# Mutations in a minibinder against a putative Cellvibrionales lipoprotein

The binder covers a surface of strands, loops and a helical stretch on a putative lipoprotein from Cellvibrionales, possibly one domain of the full protein. All complexes described here are computer models, and every binding outcome is a prediction drawn from them rather than a measurement.

Target: MRKHRAITMLLAAISWSCSSQLHADCLAPDAVLKLDATYEEALRIGDVKLLDSLLAPEYSWVHNLASLTEDKTGLLARLQKPGEIPKARRSHDIRSHRLGDTVVLQGLSSVEKWNPDGKTYRTSRYQFMRTYVRVGETCQLLGVQTMKVWSSDGQ

Starting binder: GLTALEEVIAYVVEEVARTGRYSKAEARRLLREMIREVAEDDFDINAFLEGLSPEEREQVAQRMLAQFQRYLEEYARRQGQ

Predicted starting complex, target first:
């Protein structure tokens, strides 16, 4: 029995585990923030192909109005219709909370939309909670809740 | 015929007008203003409502009524009432 082979196998297992976590961790702080920025832009331009890959099958968005709940099918169908593209959507002031394969992002989303004159815009700001879950080697957005906290049109 | 959204609006307006504090016309105007302010603008409320069961649509109408009643309380405060 060779003791140096047992030590080598233990070190290799530790190295493999560390390497796997570093490369496969789509919930790492910078990675999940980039994923969230991708979600915001996909929402803005109506990128249904990207959203289809990003959203969990059980995705749910609880909206501010009457706590209306929109699922994945509803969101993708809505975004396939012709509509106005917001001037901007930005997530900012984000804090994250992680437990294992789950990250909850809490922050602000500022949405700028053109007024009918095509020259001025209005801003609405929402506090959000967004839950990202690692499933295998990918991360998916499972749940969103938004609450309107401010608008340039009044409150 | 009325759309699903128009039916919900009519229900909420009737309930608020029943108090006697607002006319139906004023309640409708204020409700549409609230919806414009609080909805995320691209959300197609009518299409969403048409996909609901009658029971689910009634639940939405009740939640919208409750939200509107809170909105009107704030509106009345701003008017000095």
């Amino acid at each position: 029995m060779r003791k140096h082979r047992a030590i080598t196998m233990l070190l290799a297992a530790i190295s493999w585990s560390c390497s796997s976590q570093l490369h496969a961790d789509c919930l790492a702080p910078d990675a999940v923030l980039k994923l969230d920025a991708t979600y915001e832009e996909a929402l803005r331009i109506g990128d249904v192909k990207l959203l289809d890959s990003l959203l969990a099958p059980e995705y749910s968005w609880v909206h501010n109005l009457a706590s209306l709940t929109e699922d994945k099918t509803g969101l993708l169908a809505r975004l396939q219709k012709p509509g106005e593209i917001p001037k901007a959507r930005r997530s900012h002031d984000i804090r994250s909370h992680r437990l294992g394969d789950t990250v909850v992002l809490q922050g602000l989303s500022s949405v700028e939309k053109w007024n009918p004159d095509g020259k001025t815009y209005r801003t609405s700001r929402y506090q959000f909670m967004r839950t990202y879950v690692r499933v295998g080697e990918t991360c998916q957005l499972l749940g969103v809740q938004t609450m309107k906290v401010w608008s340039s049109d009044g409150q | 015929g009325l759309t699903a959204l128009e039916e919900v609006i009519a229900y909420v307006v009737e309930e608020v007008a029943r108090t006697g504090r607002y006319s139906k016309a004023e309640a409708r105007r204020l409700l549409r203003e609230m919806i414009r302010e609080v909805a995320e603008d691209d959300f197609d409320i009518n299409a969403f409502l048409e996909g609901l069961s009658p029971e689910e649509r009634e639940q939405v109408a009740q939640r919208m009524l409750a939200q509107f009643q809170r909105y009107l309380e704030e509106y009345a405060r701003r008017q000095g009432q």

The target presents a largely nonpolar loop at L65–L68, beside a polar region that includes H63, R78, K81, K113, Y126 and K148. Helices 2, 3 and 4 of the 81-residue binder surround that loop, while its acidic segment E40–D44 faces the polar region.

Each mutant is compared with the parent, the best design up to that point. Residues belong to the binder unless assigned to the target.

## 1. M64D

M64D is predicted to bind much worse. In the parent, this helix 4 methionine rests against target L65 and A66. The mutant has no reliable pose, but placing a charge against nonpolar side chains is a plausible cause.

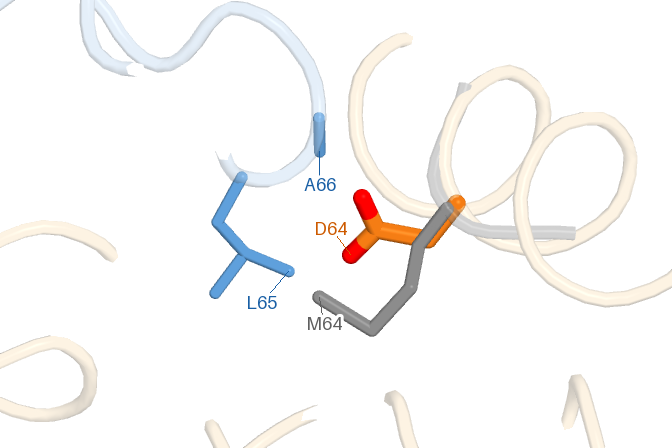
M64D overlaid on the parent's pose beside target L65 and A66, with the old side chain gray, the new one orange and target residues blue. Only one of the repeated predictions is pictured each time, with dashes for its possible hydrogen bonds; only those that persist from model to model count as bonds in the text.

## 2. A47D

With A47D, predicted affinity rises. The helix 3 alanine only grazes target K81, whereas aspartate forms a salt bridge with it. A polar partner for this lysine may contribute to the gain. The mutant becomes the parent.

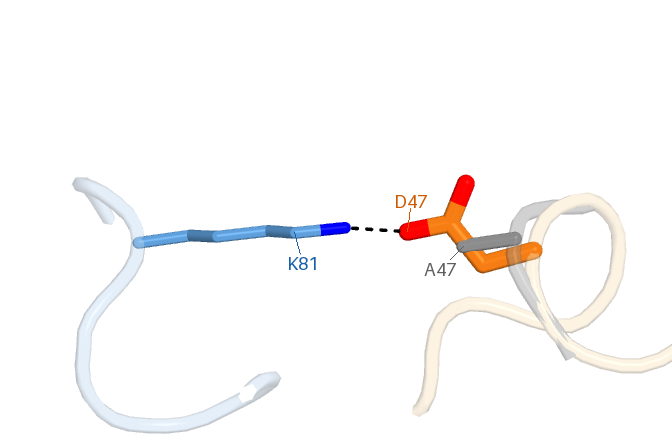
A47D with target K81.

## 3. F48I

F48I makes the modelled interaction much stronger. Phenylalanine in helix 3 lies against target L68, T69 and E70; isoleucine contacts target H63 and E70. Elsewhere, D41 gains hydrogen bonds to target S124 and Y126, and a backbone hydrogen bond to target K148 passes from E37 to A39. The smaller side chain may let the acidic loop seat better. F48I is carried forward.

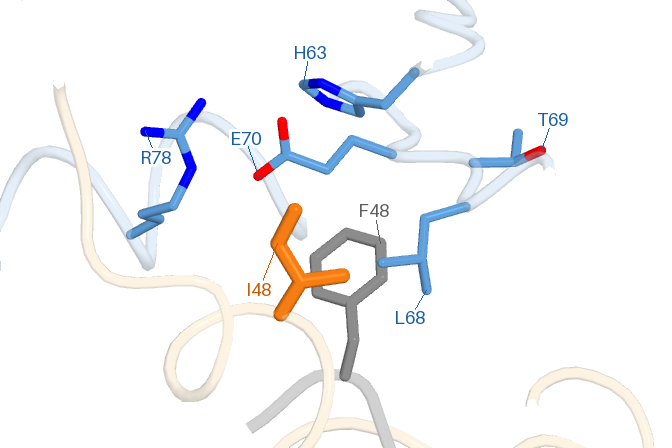
F48I with target H63, L68, T69, E70 and R78.

## 4. A39L/E50K

The modelled interface deteriorates sharply with A39L/E50K. Loop residue 39 still touches target L65, but its backbone hydrogen bond moves from target K148 to Y126. Residue 50, in helix 3, loses a marginal contact with target K81. The pose shifts and E40 leaves target H63. Added bulk or charge repulsion could be responsible.

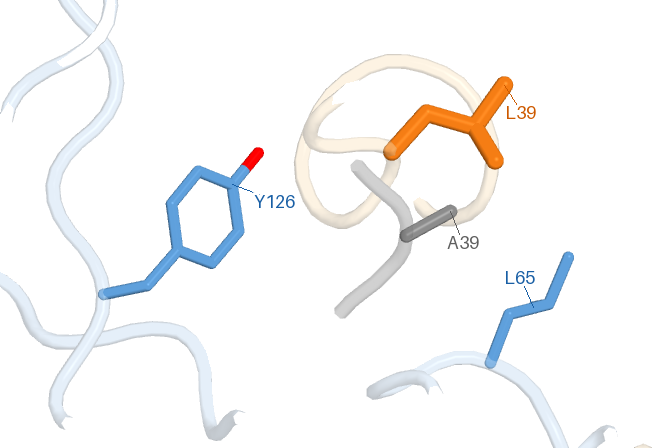
A39L with target L65 and Y126.

## 5. E37F/R63V

Predicted affinity falls steeply for E37F/R63V. Residue 37, in helix 2, hardly reaches target K148 in either form. In helix 4, valine still touches target A66 but cannot reproduce the arginine's hydrogen bond to its backbone. That loss may matter, although the two mutations are not separated.

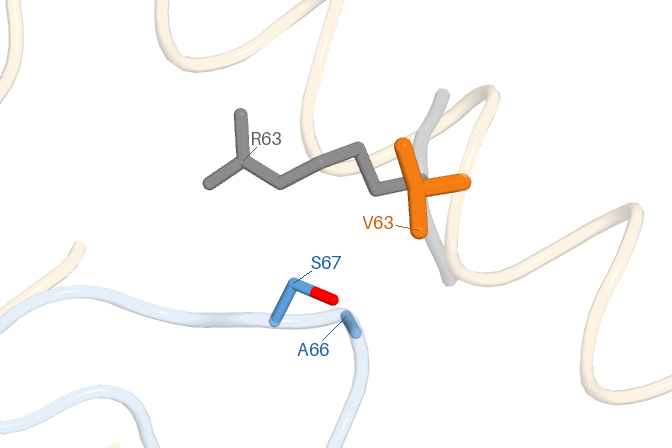
R63V with target A66 and S67.

## 6. I48W/Q67V

I48W/Q67V is predicted to bind much worse, and no dependable pose emerges. In the parent, I48 contacts target H63 and E70, while Q67 in helix 4 hydrogen-bonds to the backbone of target N64 and A66. Tryptophan may be too large, and valine has no polar group for those bonds; either could contribute.

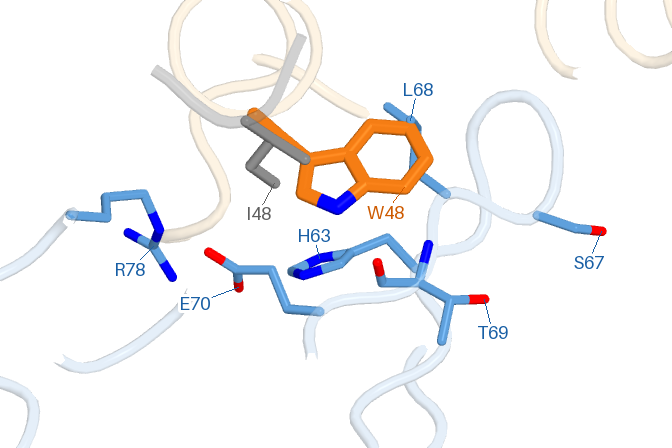
I48W overlaid on the parent's pose, with target H63, L68, E70 and nearby residues.

## 7. F43Y

F43Y greatly weakens the modelled interaction. Both rings sit against target H63 and R78, so this loop residue's own contacts do not explain the result. However, A39, D41 and D42 lose interactions with target K148, Y126 and V111, respectively, suggesting that the added hydroxyl displaces the loop.

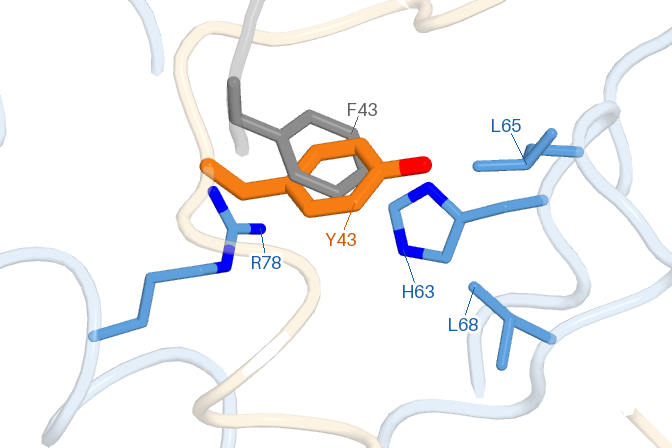
F43Y with target H63, L65, L68 and R78.

## 8. E40K

With E40K, predicted affinity drops sharply. The loop glutamate hydrogen-bonds to target H63 and T146 and lies against target Y126. Lysine retains only a glancing contact with that tyrosine. The site probably needs a hydrogen-bond acceptor, and its basic surroundings should disfavor a positive charge.

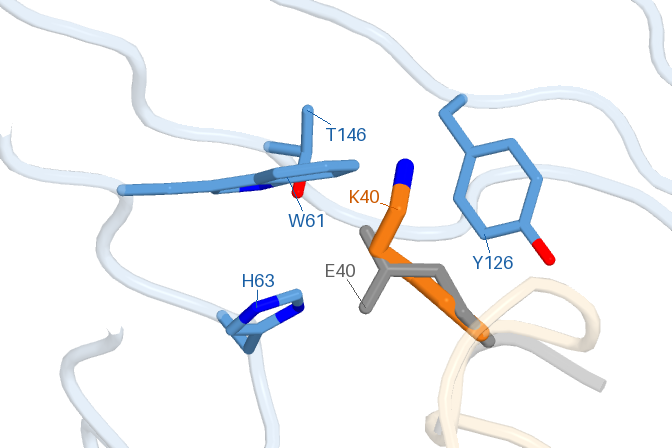
E40K with target W61, H63, Y126 and T146.

## 9. V38A/D42G

For V38A/D42G, the modelled interface deteriorates greatly. Alanine in helix 2 keeps the contact with target L65 and adds a backbone hydrogen bond to target N64. Glycine in the loop gives up a salt bridge to target R89 and packing on target V111, and the pose shifts. Lost charge pairing and greater flexibility are possible causes, but neither mutation is isolated.

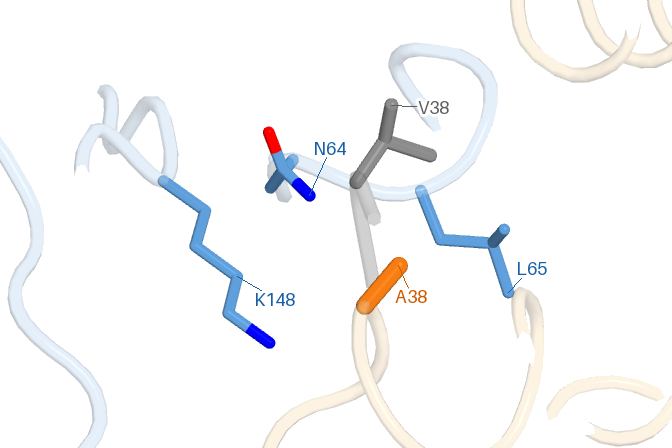
V38A with target N64, L65 and K148.

## 10. Q67Y

Q67Y is predicted to bind far worse. Tyrosine leans on target L65 and A66, but the glutamine's hydrogen bonds to the backbone of target N64 and A66 disappear, as does the one from R63. Nonpolar contact apparently cannot replace these polar partners for the target loop.

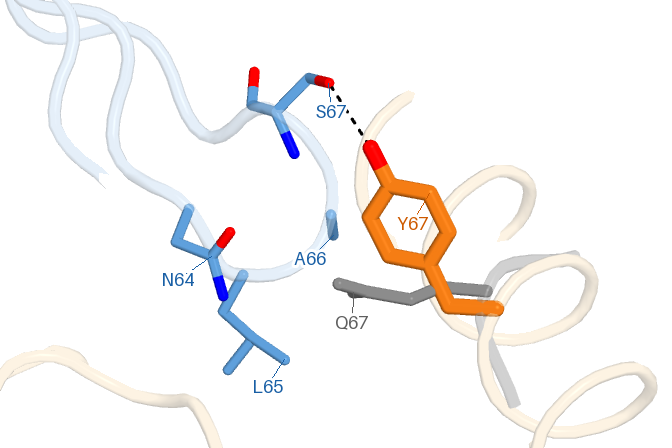
Q67Y with target N64, L65, A66 and S67.

## 11. R36K

R36K leaves predicted affinity essentially unchanged, and the parent is retained. This helix 2 residue hydrogen-bonds to target K148 through the backbone, which lysine does just as arginine does.

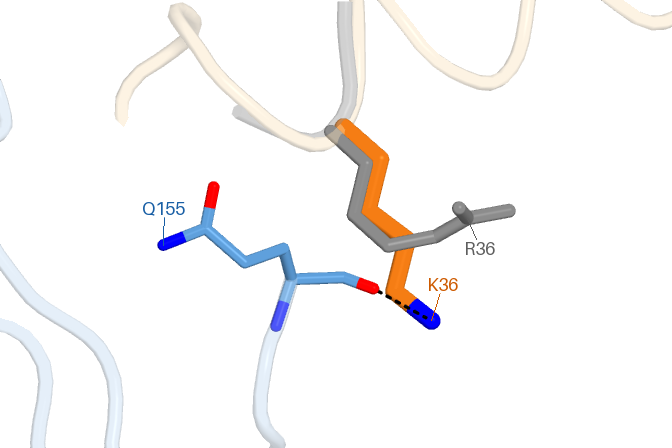
R36K with target Q155.

## 12. R36M

R36M is predicted to bind about as well as the parent, which again stays. The backbone bond to target K148 survives removal of the charge, suggesting that the side chain contributes little.

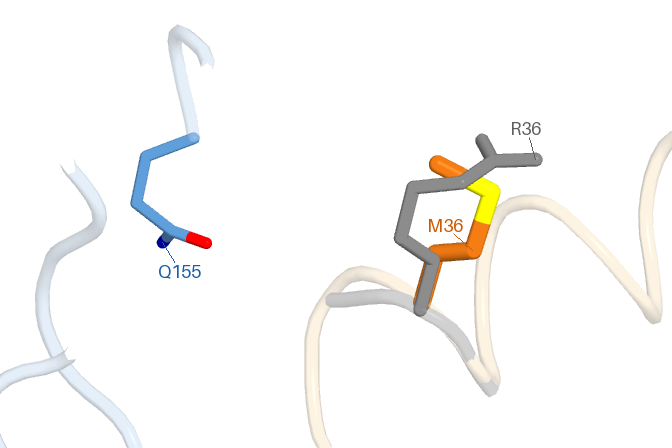
R36M with target Q155.

## 13. D41L

The modelled interaction becomes much weaker with D41L. Leucine preserves the loop's backbone hydrogen bonds to target K113 and Y126 and nestles against target K113, R122 and S124. It loses the aspartate's hydrogen bonds to target S124 and Y126 and salt bridge to target K148. This polar pocket appears to favor a carboxylate over a hydrocarbon of similar size.

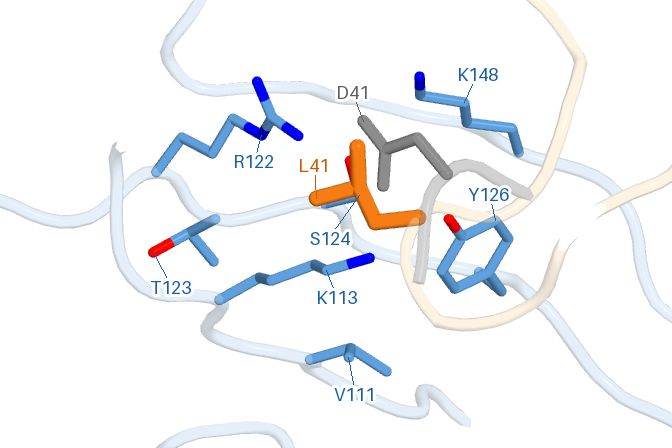
D41L with target K113, R122, S124, Y126, K148 and nearby residues.

## 14. V38I

Predicted affinity holds steady with V38I, which is not adopted. Both branched side chains meet target L65, although L49 loses contact with target L68 in the mutant. The extra carbon seems to fit without benefit.

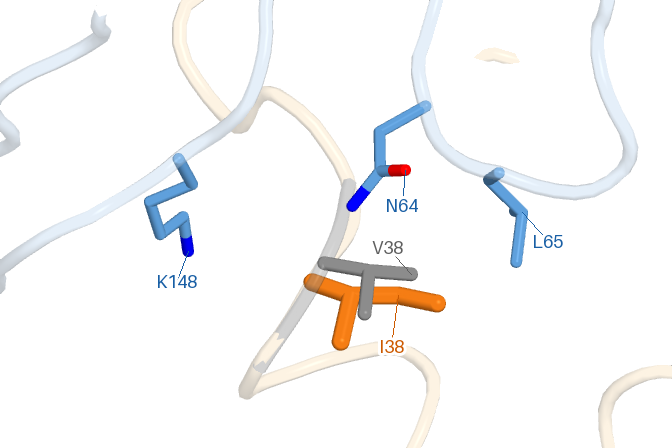
V38I with target N64, L65 and K148.

## 15. D47S

With D47S, the modelled interaction is about as strong as before, and aspartate is kept. Serine loses the contacts with target R78 and K81, including the salt bridge. The pose shifts, and E40 trades its hydrogen bond to target H63 for a salt bridge with target R89. This rearrangement may compensate, so the bridge at 47 appears dispensable.

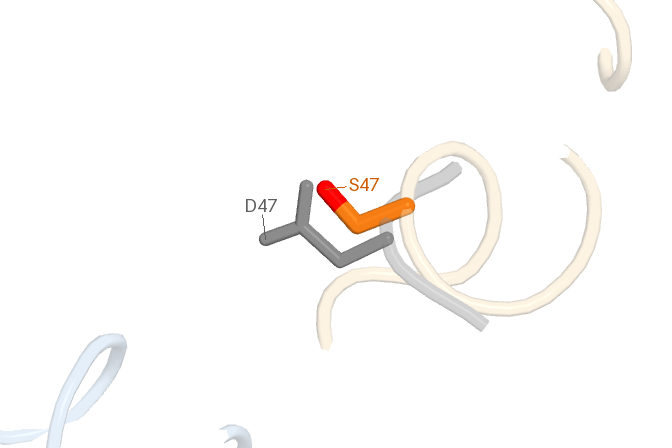
D47S, with the parent laid onto the new pose and no target residue near enough to draw.

## 16. D42W/E50D

D42W/E50D is predicted to bind worse. Tryptophan finds no stable contact to replace those of aspartate with target R89 and V111, while residue 50 remains barely within reach of target K81. D41 exchanges several hydrogen bonds for salt bridges to target K113 and R122. The contacts point toward position 42, without excluding an effect of E50D.

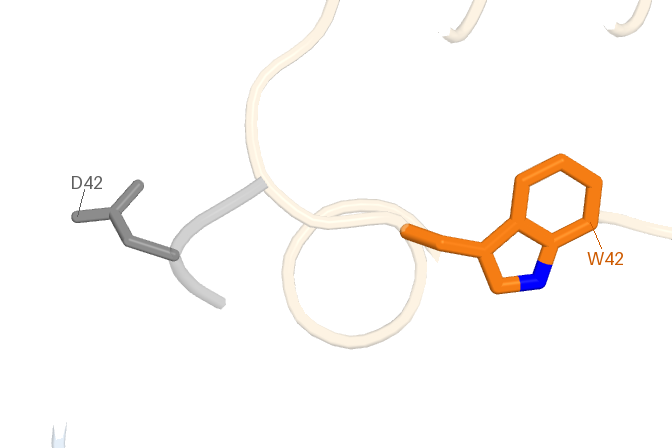
D42W, with the parent laid onto the new pose and no target residue near enough to draw.

## 17. E37L/G51R

The modelled interface improves with E37L/G51R. Leucine, like glutamate, only brushes target K148. In helix 3, arginine reaches target G74, where glycine has no lasting contact. The added contact or a steadier helix could help, but the credit cannot be divided. Both mutations enter the parent.

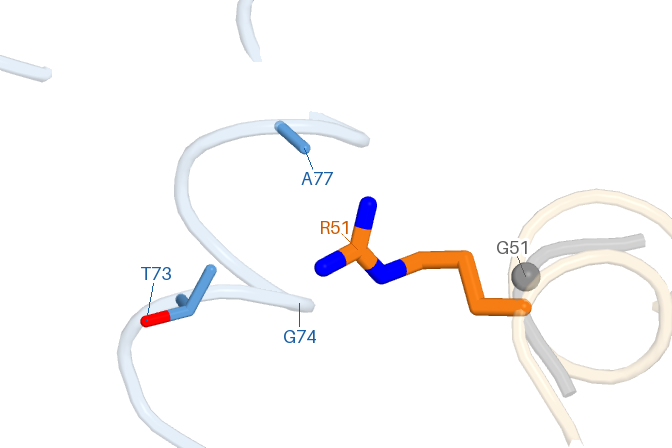
G51R with target T73, G74 and A77.

## 18. R63Y

R63Y lowers predicted affinity substantially. Tyrosine lies against target A66 and S67 but lacks the hydrogen bond to the backbone of target A66. R36, A39 and D41 also lose backbone bonds. The valine mutant lacks the same bond to target A66, supporting a role for arginine's long, hydrogen-donating side chain.

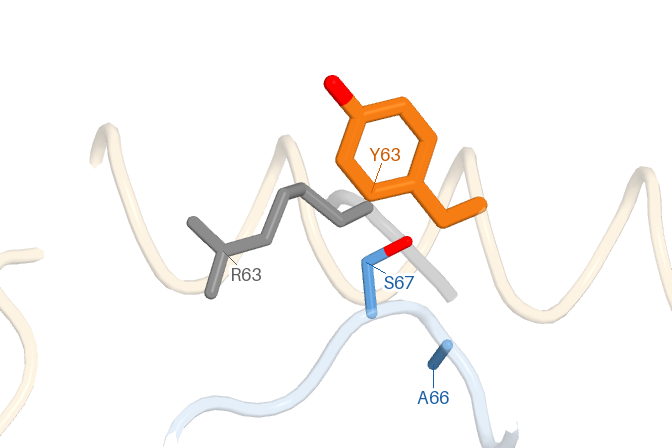
R63Y with target A66 and S67.

## 19. Q69R

Q69R makes little difference to predicted affinity and is not retained. Neither side chain at this helix 4 position makes a persistent target contact, which probably explains the tolerance. I48 gains a contact with target L68, without evident benefit.

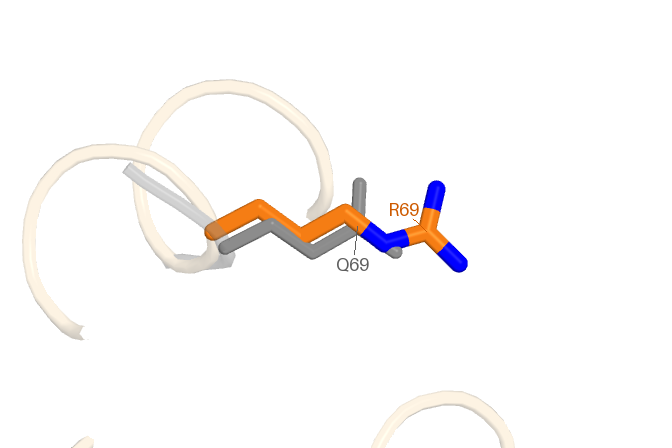
Q69R, with no target residue near enough to draw.

## The best design and what the target favors

The best design carries E37L/A47D/F48I/G51R. It has a confidently modelled interface and is predicted to bind much better than the starting binder.

Final binder: GLTALEEVIAYVVEEVARTGRYSKAEARRLLREMIRLVAEDDFDINDILERLSPEEREQVAQRMLAQFQRYLEEYARRQGQ

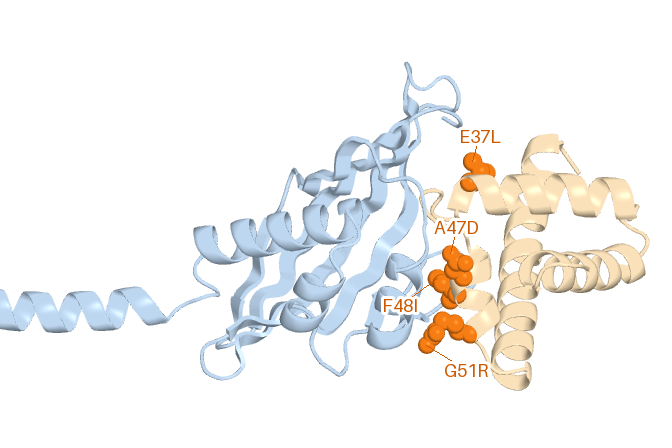
The final complex, with the target pale blue, the binder pale orange and mutated side chains as orange spheres.

Around target L65–L68, the predictions favor nonpolar side chains such as M64 and valine or isoleucine at 38, together with R63 and Q67 to hydrogen-bond to the target backbone. In the polar region they favor carboxylates: E40 for target H63 and T146, D41 for target S124, Y126 and K148, and probably D42 for target R89. Phenylalanine suits position 43, and isoleucine suits 48 better than phenylalanine. Aspartate or serine serves at 47, L37 and R51 are supported only as a pair, and positions 36 and 69 tolerate the changes tried.

The models argue against a charge at 64, a hydroxyl on the ring at 43, lysine at 40, and exchanging the hydrogen-bonding groups at 41, 63 or 67 for nonpolar or aromatic bulk.